# Side-chain changes in a nanobody against a bacterial immunity protein

The starting design was a 119-residue nanobody (VHH) that set all three complementarity-determining regions (CDRs) against a largely helical face of its target, a bacterial immunity protein. All structures and binding outcomes described here were computed rather than measured.

Target sequence: MSTIKDIILNESVADVLTALIPGSSYPRIDRMYVDYKFEVIKSGELQRTFEKLFADGVFATDNNGHPIKGPKWVAPGFVTSKKYGPAS

Starting nanobody: EVQLVESGGGLVQPGGSLRLSCAASGFTLLLSYMSWVRQAPGKGLEWIGRIFMGYEPDYNPSLKSLVTISRDNSKNTLYLQMNSLRAEDTATYYCARALSSHEDAFDIWGQGTTVTVSS

Here is the predicted structure of the unmutated complex.
Amino acid sequence: MSTIKDIILNESVADVLTALIPGSSYPRIDRMYVDYKFEVIKSGELQRTFEKLFADGVFATDNNGHPIKGPKWVAPGFVTSKKYGPAS
Amino acid sequence: EVQLVESGGGLVQPGGSLRLSCAASGFTLLLSYMSWVRQAPGKGLEWIGRIFMGYEPDYNPSLKSLVTISRDNSKNTLYLQMNSLRAEDTATYYCARALSSHEDAFDIWGQGTTVTVSS
């Protein structure tokens, strides 16, 4: 089981998006949820959580419309505790 | 309370250009997968393209040279620019929201706007 798959399966949607968007992209994470935890897509939870993170200031958009860390961005606990080890 | 309203359809001559608009309320277009879809009289639905955040739009390869999708985030409005129009482009044009990039299911549709290409 890959480290990314474990993160998708075990961490909250908010924590996954907060941690993984800066080094990747929302469409790539969307694909991972389709593959590993489809109910998060089907229920609309992924989309609602994404919008809430912008509303809460965790993410902002740059001049090109891409997500960037916002003023309220904080690394989730699973990152700071290195629960899944160093990023590859 | 979420709503999509298309406008800008009408009669246009062959070779002409037209820009369709899709005004959204109740959600933020920037943060959603948004598509344009059309249905010619007596035909099935034909996907035109999709836009999401600042990423480059994806287009139906058969229509890519004829259409451009854009968005004005300050107006929460999606646009479809169509050029070099031909009679075969006569259709009802819809904007629609999808739940993911990997799913064909659209959960919100506009009422559509009709484009007629005729001399």
């Amino acid at each position: 089981m890959s480290t990314i798959k474990d993160i998708i399966l075990n961490e909250s949607v908010a924590d996954v998006l907060t941690a993984l968007i800066p080094g990747s992209s929302y469409p790539r994470i969307d694909r991972m949820y389709v593959d590993y935890k489809f109910e998060v897509i089907k229920s609309g939870e992924l989309q609602r959580t994404f919008e809430k993170l912008f509303a809460d200031g965790v993410f902002a958009t740059d001049n090109n419309g891409h997500p960037i860390k916002g003023p309220k961005w904080v690394a989730p606990g699973f990152v700071t505790s290195k629960k899944y080890g160093p990023a590859s | 309370e979420v709503q999509l309203v298309e406008s800008g359809g009408g009669l246009v001559q062959p070779g002409g250009s037209l820009r369709l608009s899709c005004a959204a309320s109740g959600f933020t277009l920037l943060l959603s997968y948004m598509s344009w879809v059309r249905q010619a009289p007596g035909k099935g639905l034909e996907w035109i393209g999709r836009i999401f955040m600042g990423y480059e739009p994806d287009y139906n390869p058969s229509l890519k040279s004829l259409v451009t999708i854009s968005r004005d985030n300050s107006k929460n409005t999606l646009y479809l620019q169509m050029n070099s129009l031909r009679a075969e482009d006569t259709a009802t044009y819809y904007c629609a929201r999808a739940l993911s990039s990997h799913e064909d299911a659209f959960d919100i549709w506009g009422q559509g706007t009709t484009v007629t290409v005729s001399s």

Numbering is sequential along each chain and follows no antibody scheme. In CDR1, Leu31 lay against target Phe50, Glu51 and Phe54, while Tyr33 met target Tyr26 and hydrogen-bonded to Asp30. In CDR2, Phe52, Met53 and Tyr55 covered a target patch rich in aromatic residues and prolines, and Gly54 paired backbone to backbone with target Gly65. CDR3 placed Ser100 against target Ile41, Ser101 against target Asp30, and His102 against target Arg31 and Val34. Each candidate was built from, and compared with, the best design so far, termed the incumbent.

## 1. S101P

With S101P in place, the binder was predicted to underperform the incumbent. Ser101 in CDR3 had hydrogen-bonded to target Asp30 through both backbone and side chain, whereas proline merely rested against it. Binder Tyr33 also lost Asp30, although His102 gained a bond to it. Proline lacks both a hydroxyl and a backbone NH, which probably made it a poor partner for the carboxylate.

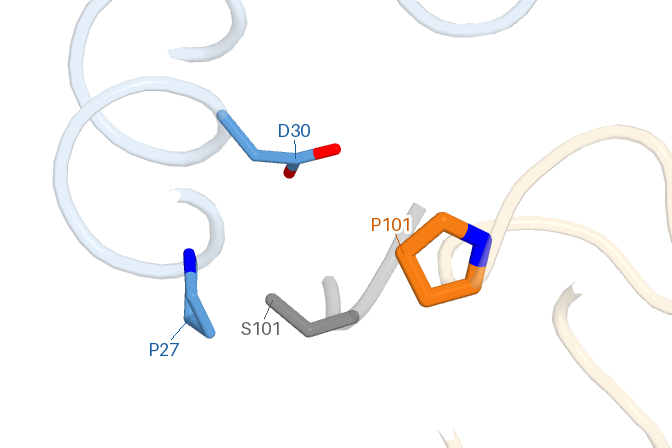
S101P beside target Pro27 and Asp30, with the old side chain gray, the new one orange and target residues blue. Each close-up shows one of several predicted models, with close polar atoms joined by dashes; the discussion ignores those that don't recur across predictions.

## 2. F52Y

The F52Y variant showed reduced predicted binding. The CDR2 ring kept target Tyr26 and Phe50 but exchanged Pro27 for Gln47, and binder Tyr33 lost its hold on target Asp30. The added hydroxyl may have displaced the ring within a largely nonpolar site.

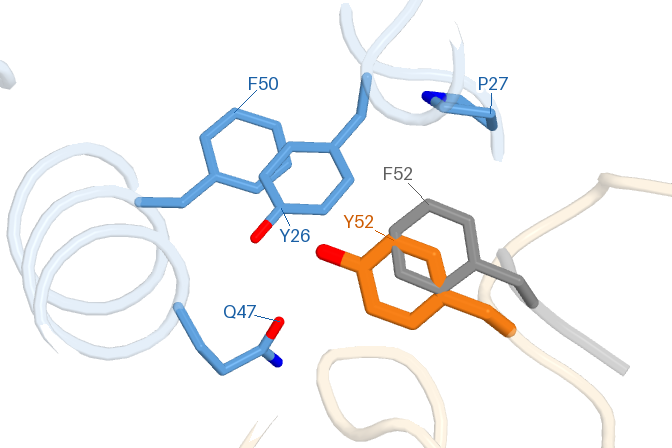
F52Y with target Tyr26, Pro27, Gln47 and Phe50.

## 3. L30R

L30R was computed to stabilize the complex and was carried forward. Leu30 in CDR1 had only grazed target Thr61 and Gly65; the longer, polar arginine hydrogen-bonded to Thr61. Nearby, binder Thr28 gained hydrogen bonds to target Glu51, and binder Ser32 bonded to target Gln47. This firmer seating of CDR1 apparently outweighed the loss of CDR2 contacts with target His66 and Pro27.

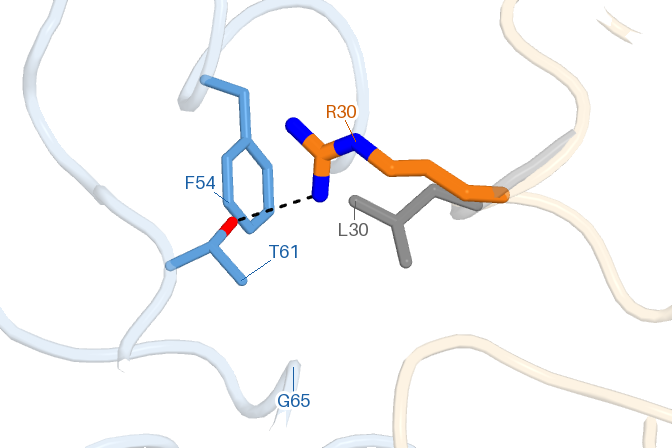
L30R with target Phe54, Thr61 and Gly65.

## 4. G54E+E103L

With G54E+E103L, the binder was predicted to fall far behind the incumbent. Leu103 in CDR3 gained nonpolar contact with target Val34 and Phe38. In CDR2, however, Glu54 touched target Gly65 without the former backbone hydrogen bond, and Met53 left target Phe54. The CDR2 disruption was the likelier cause, although this pair did not separate the changes.

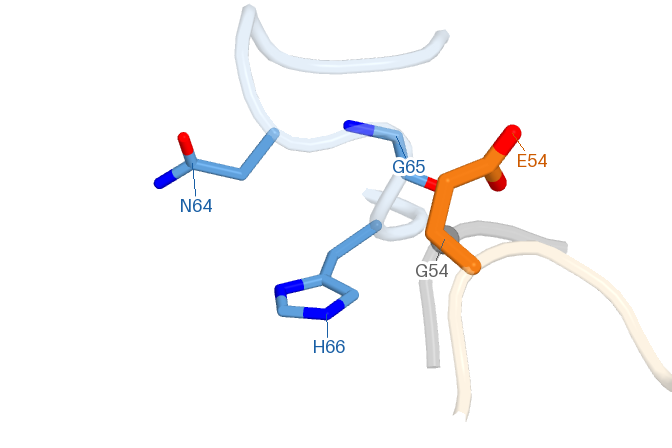
G54E with target Asn64, Gly65 and His66.

## 5. G54N

The G54N variant showed greatly reduced predicted binding. It could not be placed reliably on the target, so its contacts were unknown. Together with the preceding candidate, it suggested that the close backbone approach to target Gly65 left little room for a side chain at binder position 54.

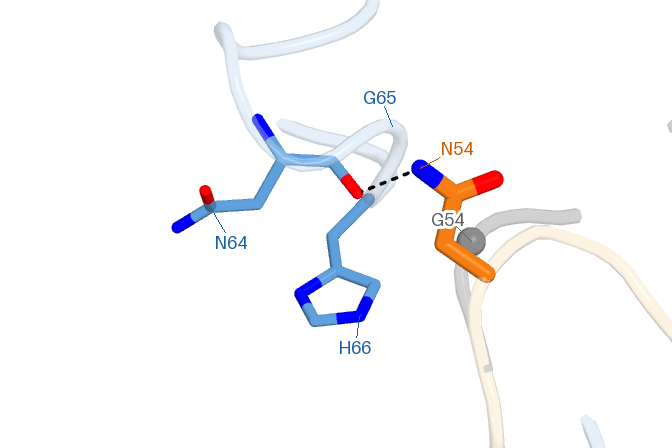
G54N with target Asn64, Gly65 and His66.

## 6. E103I

E103I stabilized the modelled complex and joined L30R in the incumbent. Glu103 in CDR3 had scarcely reached target Phe38, whereas isoleucine settled against it, plausibly because a hydrocarbon suits an aromatic face better than a carboxylate does. Neighbouring binder His102 gained a hydrogen bond to the backbone of target Pro27 and contact with Asp30.

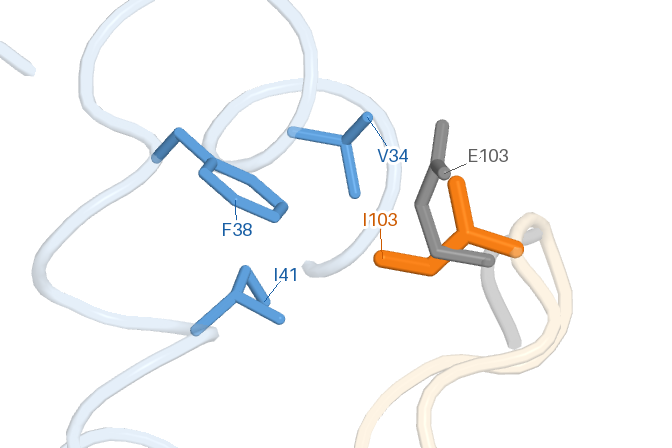
E103I with target Val34, Phe38 and Ile41.

## 7. R30D+Y33R

With R30D+Y33R in CDR1, the binder was predicted to underperform the incumbent by a wide margin. Arg33 formed a salt bridge with target Asp30 but gave up the tyrosine's packing against Tyr26 and Pro27. The short aspartate at binder position 30 lost target Thr61, and binder Thr28 lost its bonds to target Glu51. The salt bridge evidently did not compensate, though neither change could be blamed alone.

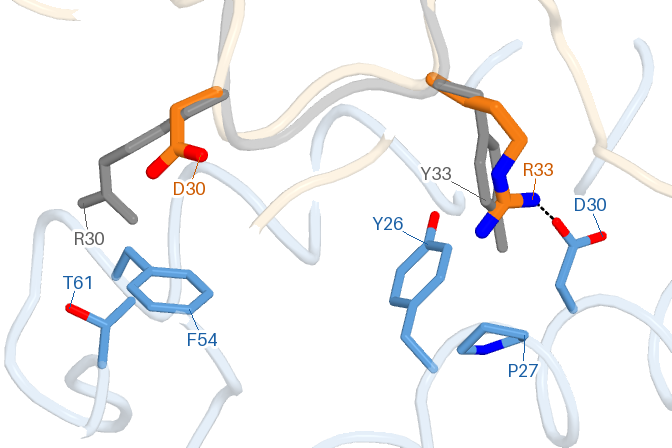
R30D+Y33R with target Tyr26, Pro27, Asp30, Phe54 and Thr61.

## 8. Y33A+M53D

The Y33A+M53D variant showed much weaker predicted binding and yielded no dependable binding geometry. Alanine removed the CDR1 ring that had engaged target Tyr26, Pro27 and Asp30. Aspartate introduced a charge where Met53 of CDR2 had lain against target Phe50, Phe54 and Pro67. Either change, or both, could have been responsible.

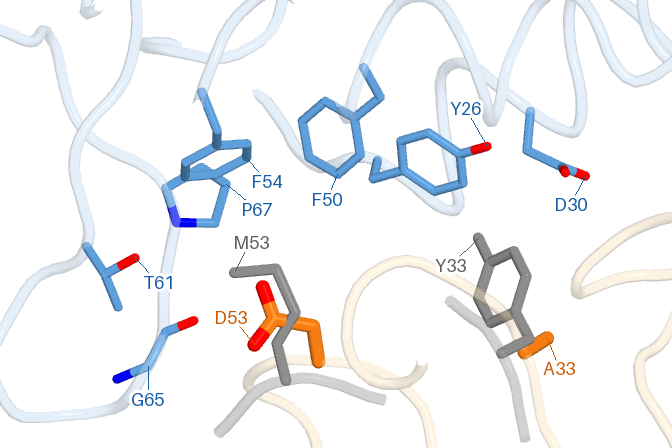
Y33A+M53D with target residues including Tyr26, Asp30, Phe50, Phe54 and Pro67.

## 9. S100R

S100R was computed to destabilize the complex severely. In the incumbent, Ser100 of CDR3 hydrogen-bonded to target Asp30; the variant's placement was too uncertain to assign contacts. Although its charge complements aspartate, arginine may have been too bulky here.

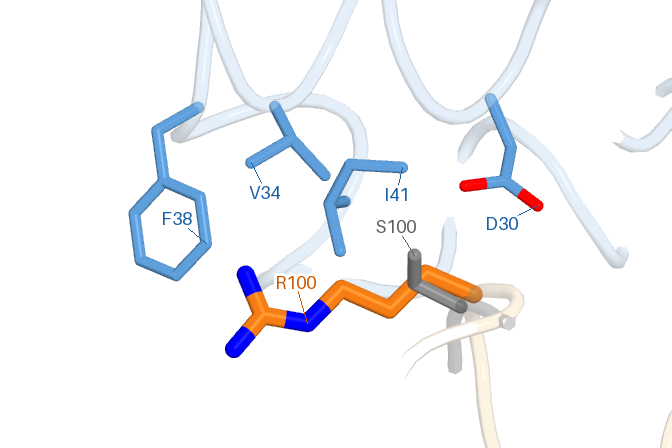
S100R laid onto the earlier design's pose, with target Asp30, Val34, Phe38 and Ile41.

## 10. R97N

With R97N, the binder was predicted to fare far worse than the incumbent. At the base of CDR3, both arginine and asparagine only brushed target Gln47, and binder Tyr33 lost its contact with target Pro27. These contacts did not explain so large an effect; Arg97 may instead have supported the loop's shape.

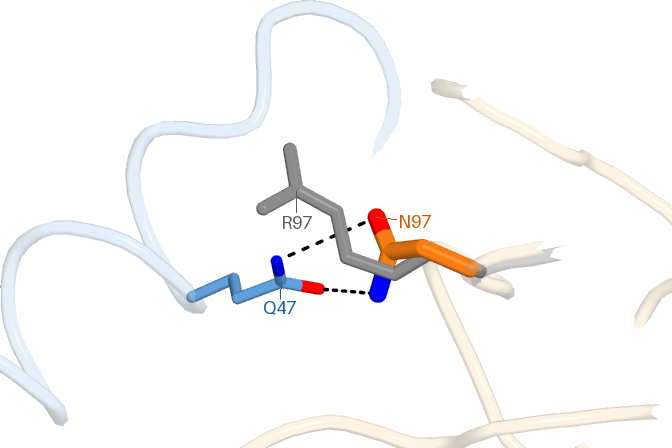
R97N with target Gln47.

## 11. Y33V

The Y33V variant showed reduced predicted binding. Tyr33 in CDR1 had covered target Tyr26 and Pro27 while hydrogen-bonding to Asp30, but valine made only marginal contact with target Gln47. Binder Ser32 lost its bond to Gln47, and the backbone of binder Ala98 gained one. Valine presumably lacked the reach and the hydroxyl needed to replace tyrosine.

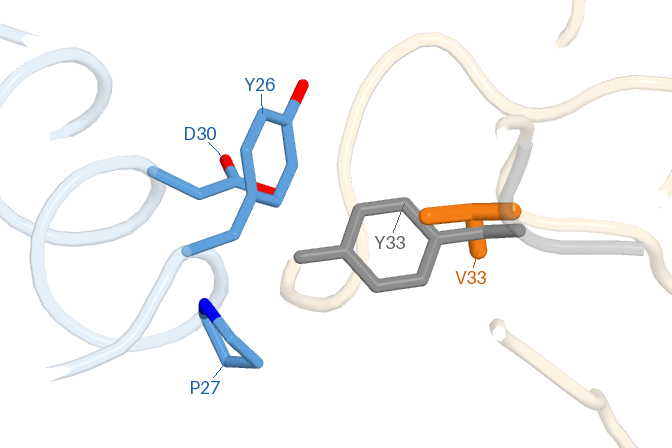
Y33V with target Tyr26, Pro27 and Asp30.

## 12. L99I

L99I destabilized the modelled complex. Leu99 in CDR3 had touched both target Ile41 and Lys42, and isoleucine kept only Ile41. As the two isomers are similarly hydrophobic, the position of the branch probably made the difference.

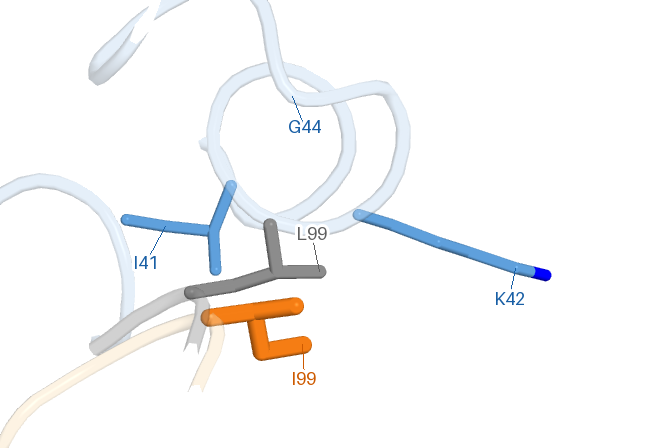
L99I with target Ile41, Lys42 and Gly44.

## 13. F27R+L99W

With F27R+L99W, the binder was predicted to trail the incumbent badly. Trp99 hydrogen-bonded to the backbone of target Ile41 and leaned on Gln47, abandoning the leucine's packing against Ile41 and Lys42. In CDR1, Arg27 lost the phenylalanine's faint contact with target Glu51, and Thr28 and Ser32 lost their hydrogen bonds to the target. Disturbance of either loop could have outweighed the contacts gained in CDR2.

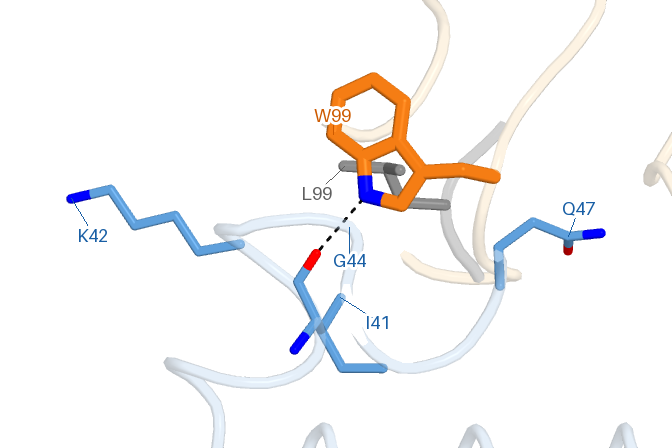
L99W with target Ile41, Lys42, Gly44 and Gln47.

## 14. F52L

The F52L variant showed weaker computed binding. Leucine retained target Tyr26 but lost Pro27 and Phe50. Other CDR2 residues gained contacts, while binder Thr28 and Leu31 lost target Glu51 and Phe50, respectively. Alongside F52Y, this suggested that the site preferred a full aromatic ring without a polar substituent.

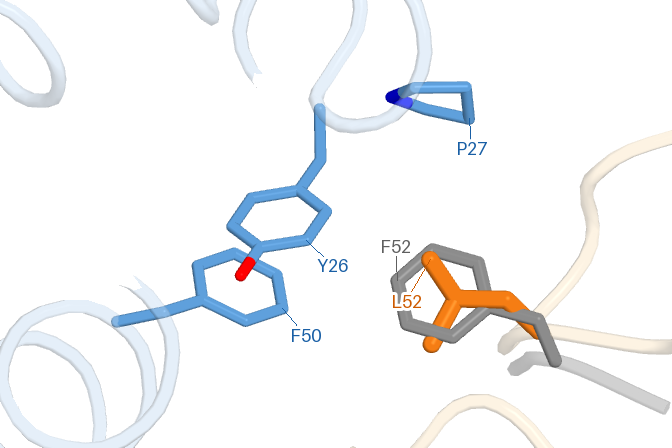
F52L with target Tyr26, Pro27 and Phe50.

## 15. H102S+I103S

H102S+I103S was predicted to destabilize the complex. Ser102 still touched target Arg31 but lost the histidine's bond to the Pro27 backbone and its contact with Asp30. Ser103 no longer reached target Phe38. Both CDR3 serines were probably too small for this surface, although their separate costs were unresolved.

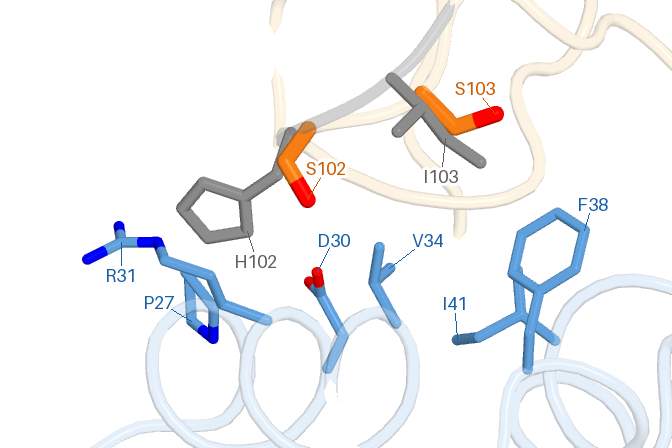
H102S+I103S with target residues including Pro27, Asp30, Arg31 and Phe38.

## 16. P57I+A105L

With P57I+A105L in place, the binder was predicted to outperform the incumbent, and both changes were kept. Leu105 in CDR3 reached target Lys42, which alanine had not, and lysine's long aliphatic stem can suit such a partner. Position 57 in CDR2 made no lasting target contact before or after, but nearby Tyr55 regained target Pro27. The benefit could have come from the new packing, an adjustment of CDR2, or both.

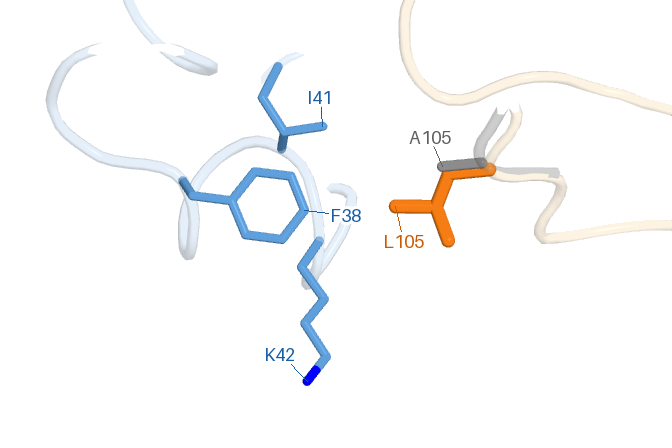
A105L with target Phe38, Ile41 and Lys42.

## 17. R30F

The R30F variant showed essentially unchanged predicted binding, and the incumbent was retained. Phenylalanine replaced the CDR1 arginine's hydrogen bond to target Thr61 with packing against Thr61 and Gly65. Reaching this strand thus seemed to matter more than carrying a positive charge.

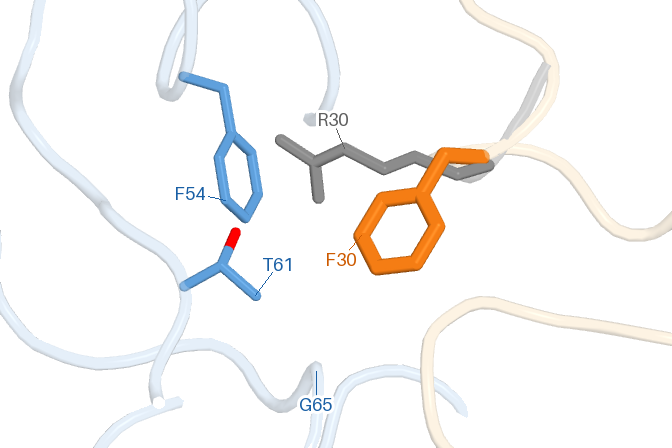
R30F with target Phe54, Thr61 and Gly65.

## The best design and the target's preferences

The best design overall was candidate 16, which carried L30R+P57I+E103I+A105L and was predicted to bind far better than the starting nanobody, with a confidently modelled interface.

Final nanobody: EVQLVESGGGLVQPGGSLRLSCAASGFTLRLSYMSWVRQAPGKGLEWIGRIFMGYEIDYNPSLKSLVTISRDNSKNTLYLQMNSLRAEDTATYYCARALSSHIDLFDIWGQGTTVTVSS

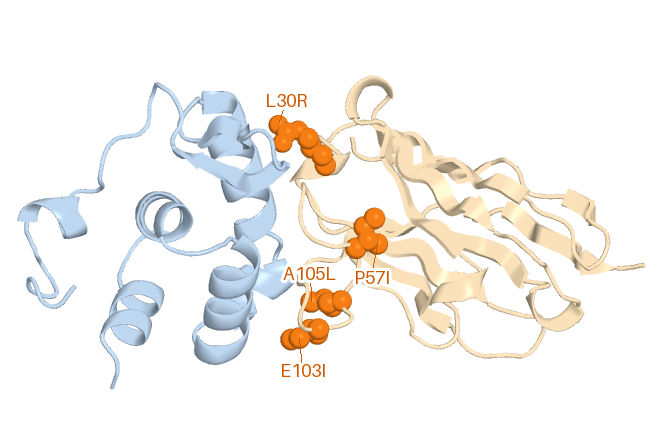
The whole final complex, with the target pale blue, the binder pale orange and side chains that differ from the start as orange spheres.

The predictions favored an aromatic centre on the binder: Tyr33 spanning target Tyr26 and Asp30, and Phe52 against target Tyr26, Pro27 and Phe50. Nonpolar binder Leu31 and Met53 covered target Phe50 and Phe54, though neither was varied alone. Glycine was preferred at binder position 54, opposite target Gly65, as were small hydrogen-bond donors at 100 and 101, facing target Asp30 alongside binder His102. Around this centre, the better designs had a long side chain at 30 reaching target Thr61, leucine at 99 against target Ile41, and aliphatic residues at 103 and 105 against target Phe38 and Lys42, the latter tested only together with P57I.

The predictions argued against adding a side chain at binder position 54, arginine at 100 or proline at 101, and against removing the rings at 33 and 52. Even the conservative F52Y and L99I were disfavored, and Arg97 was best retained despite its scant contact with the target.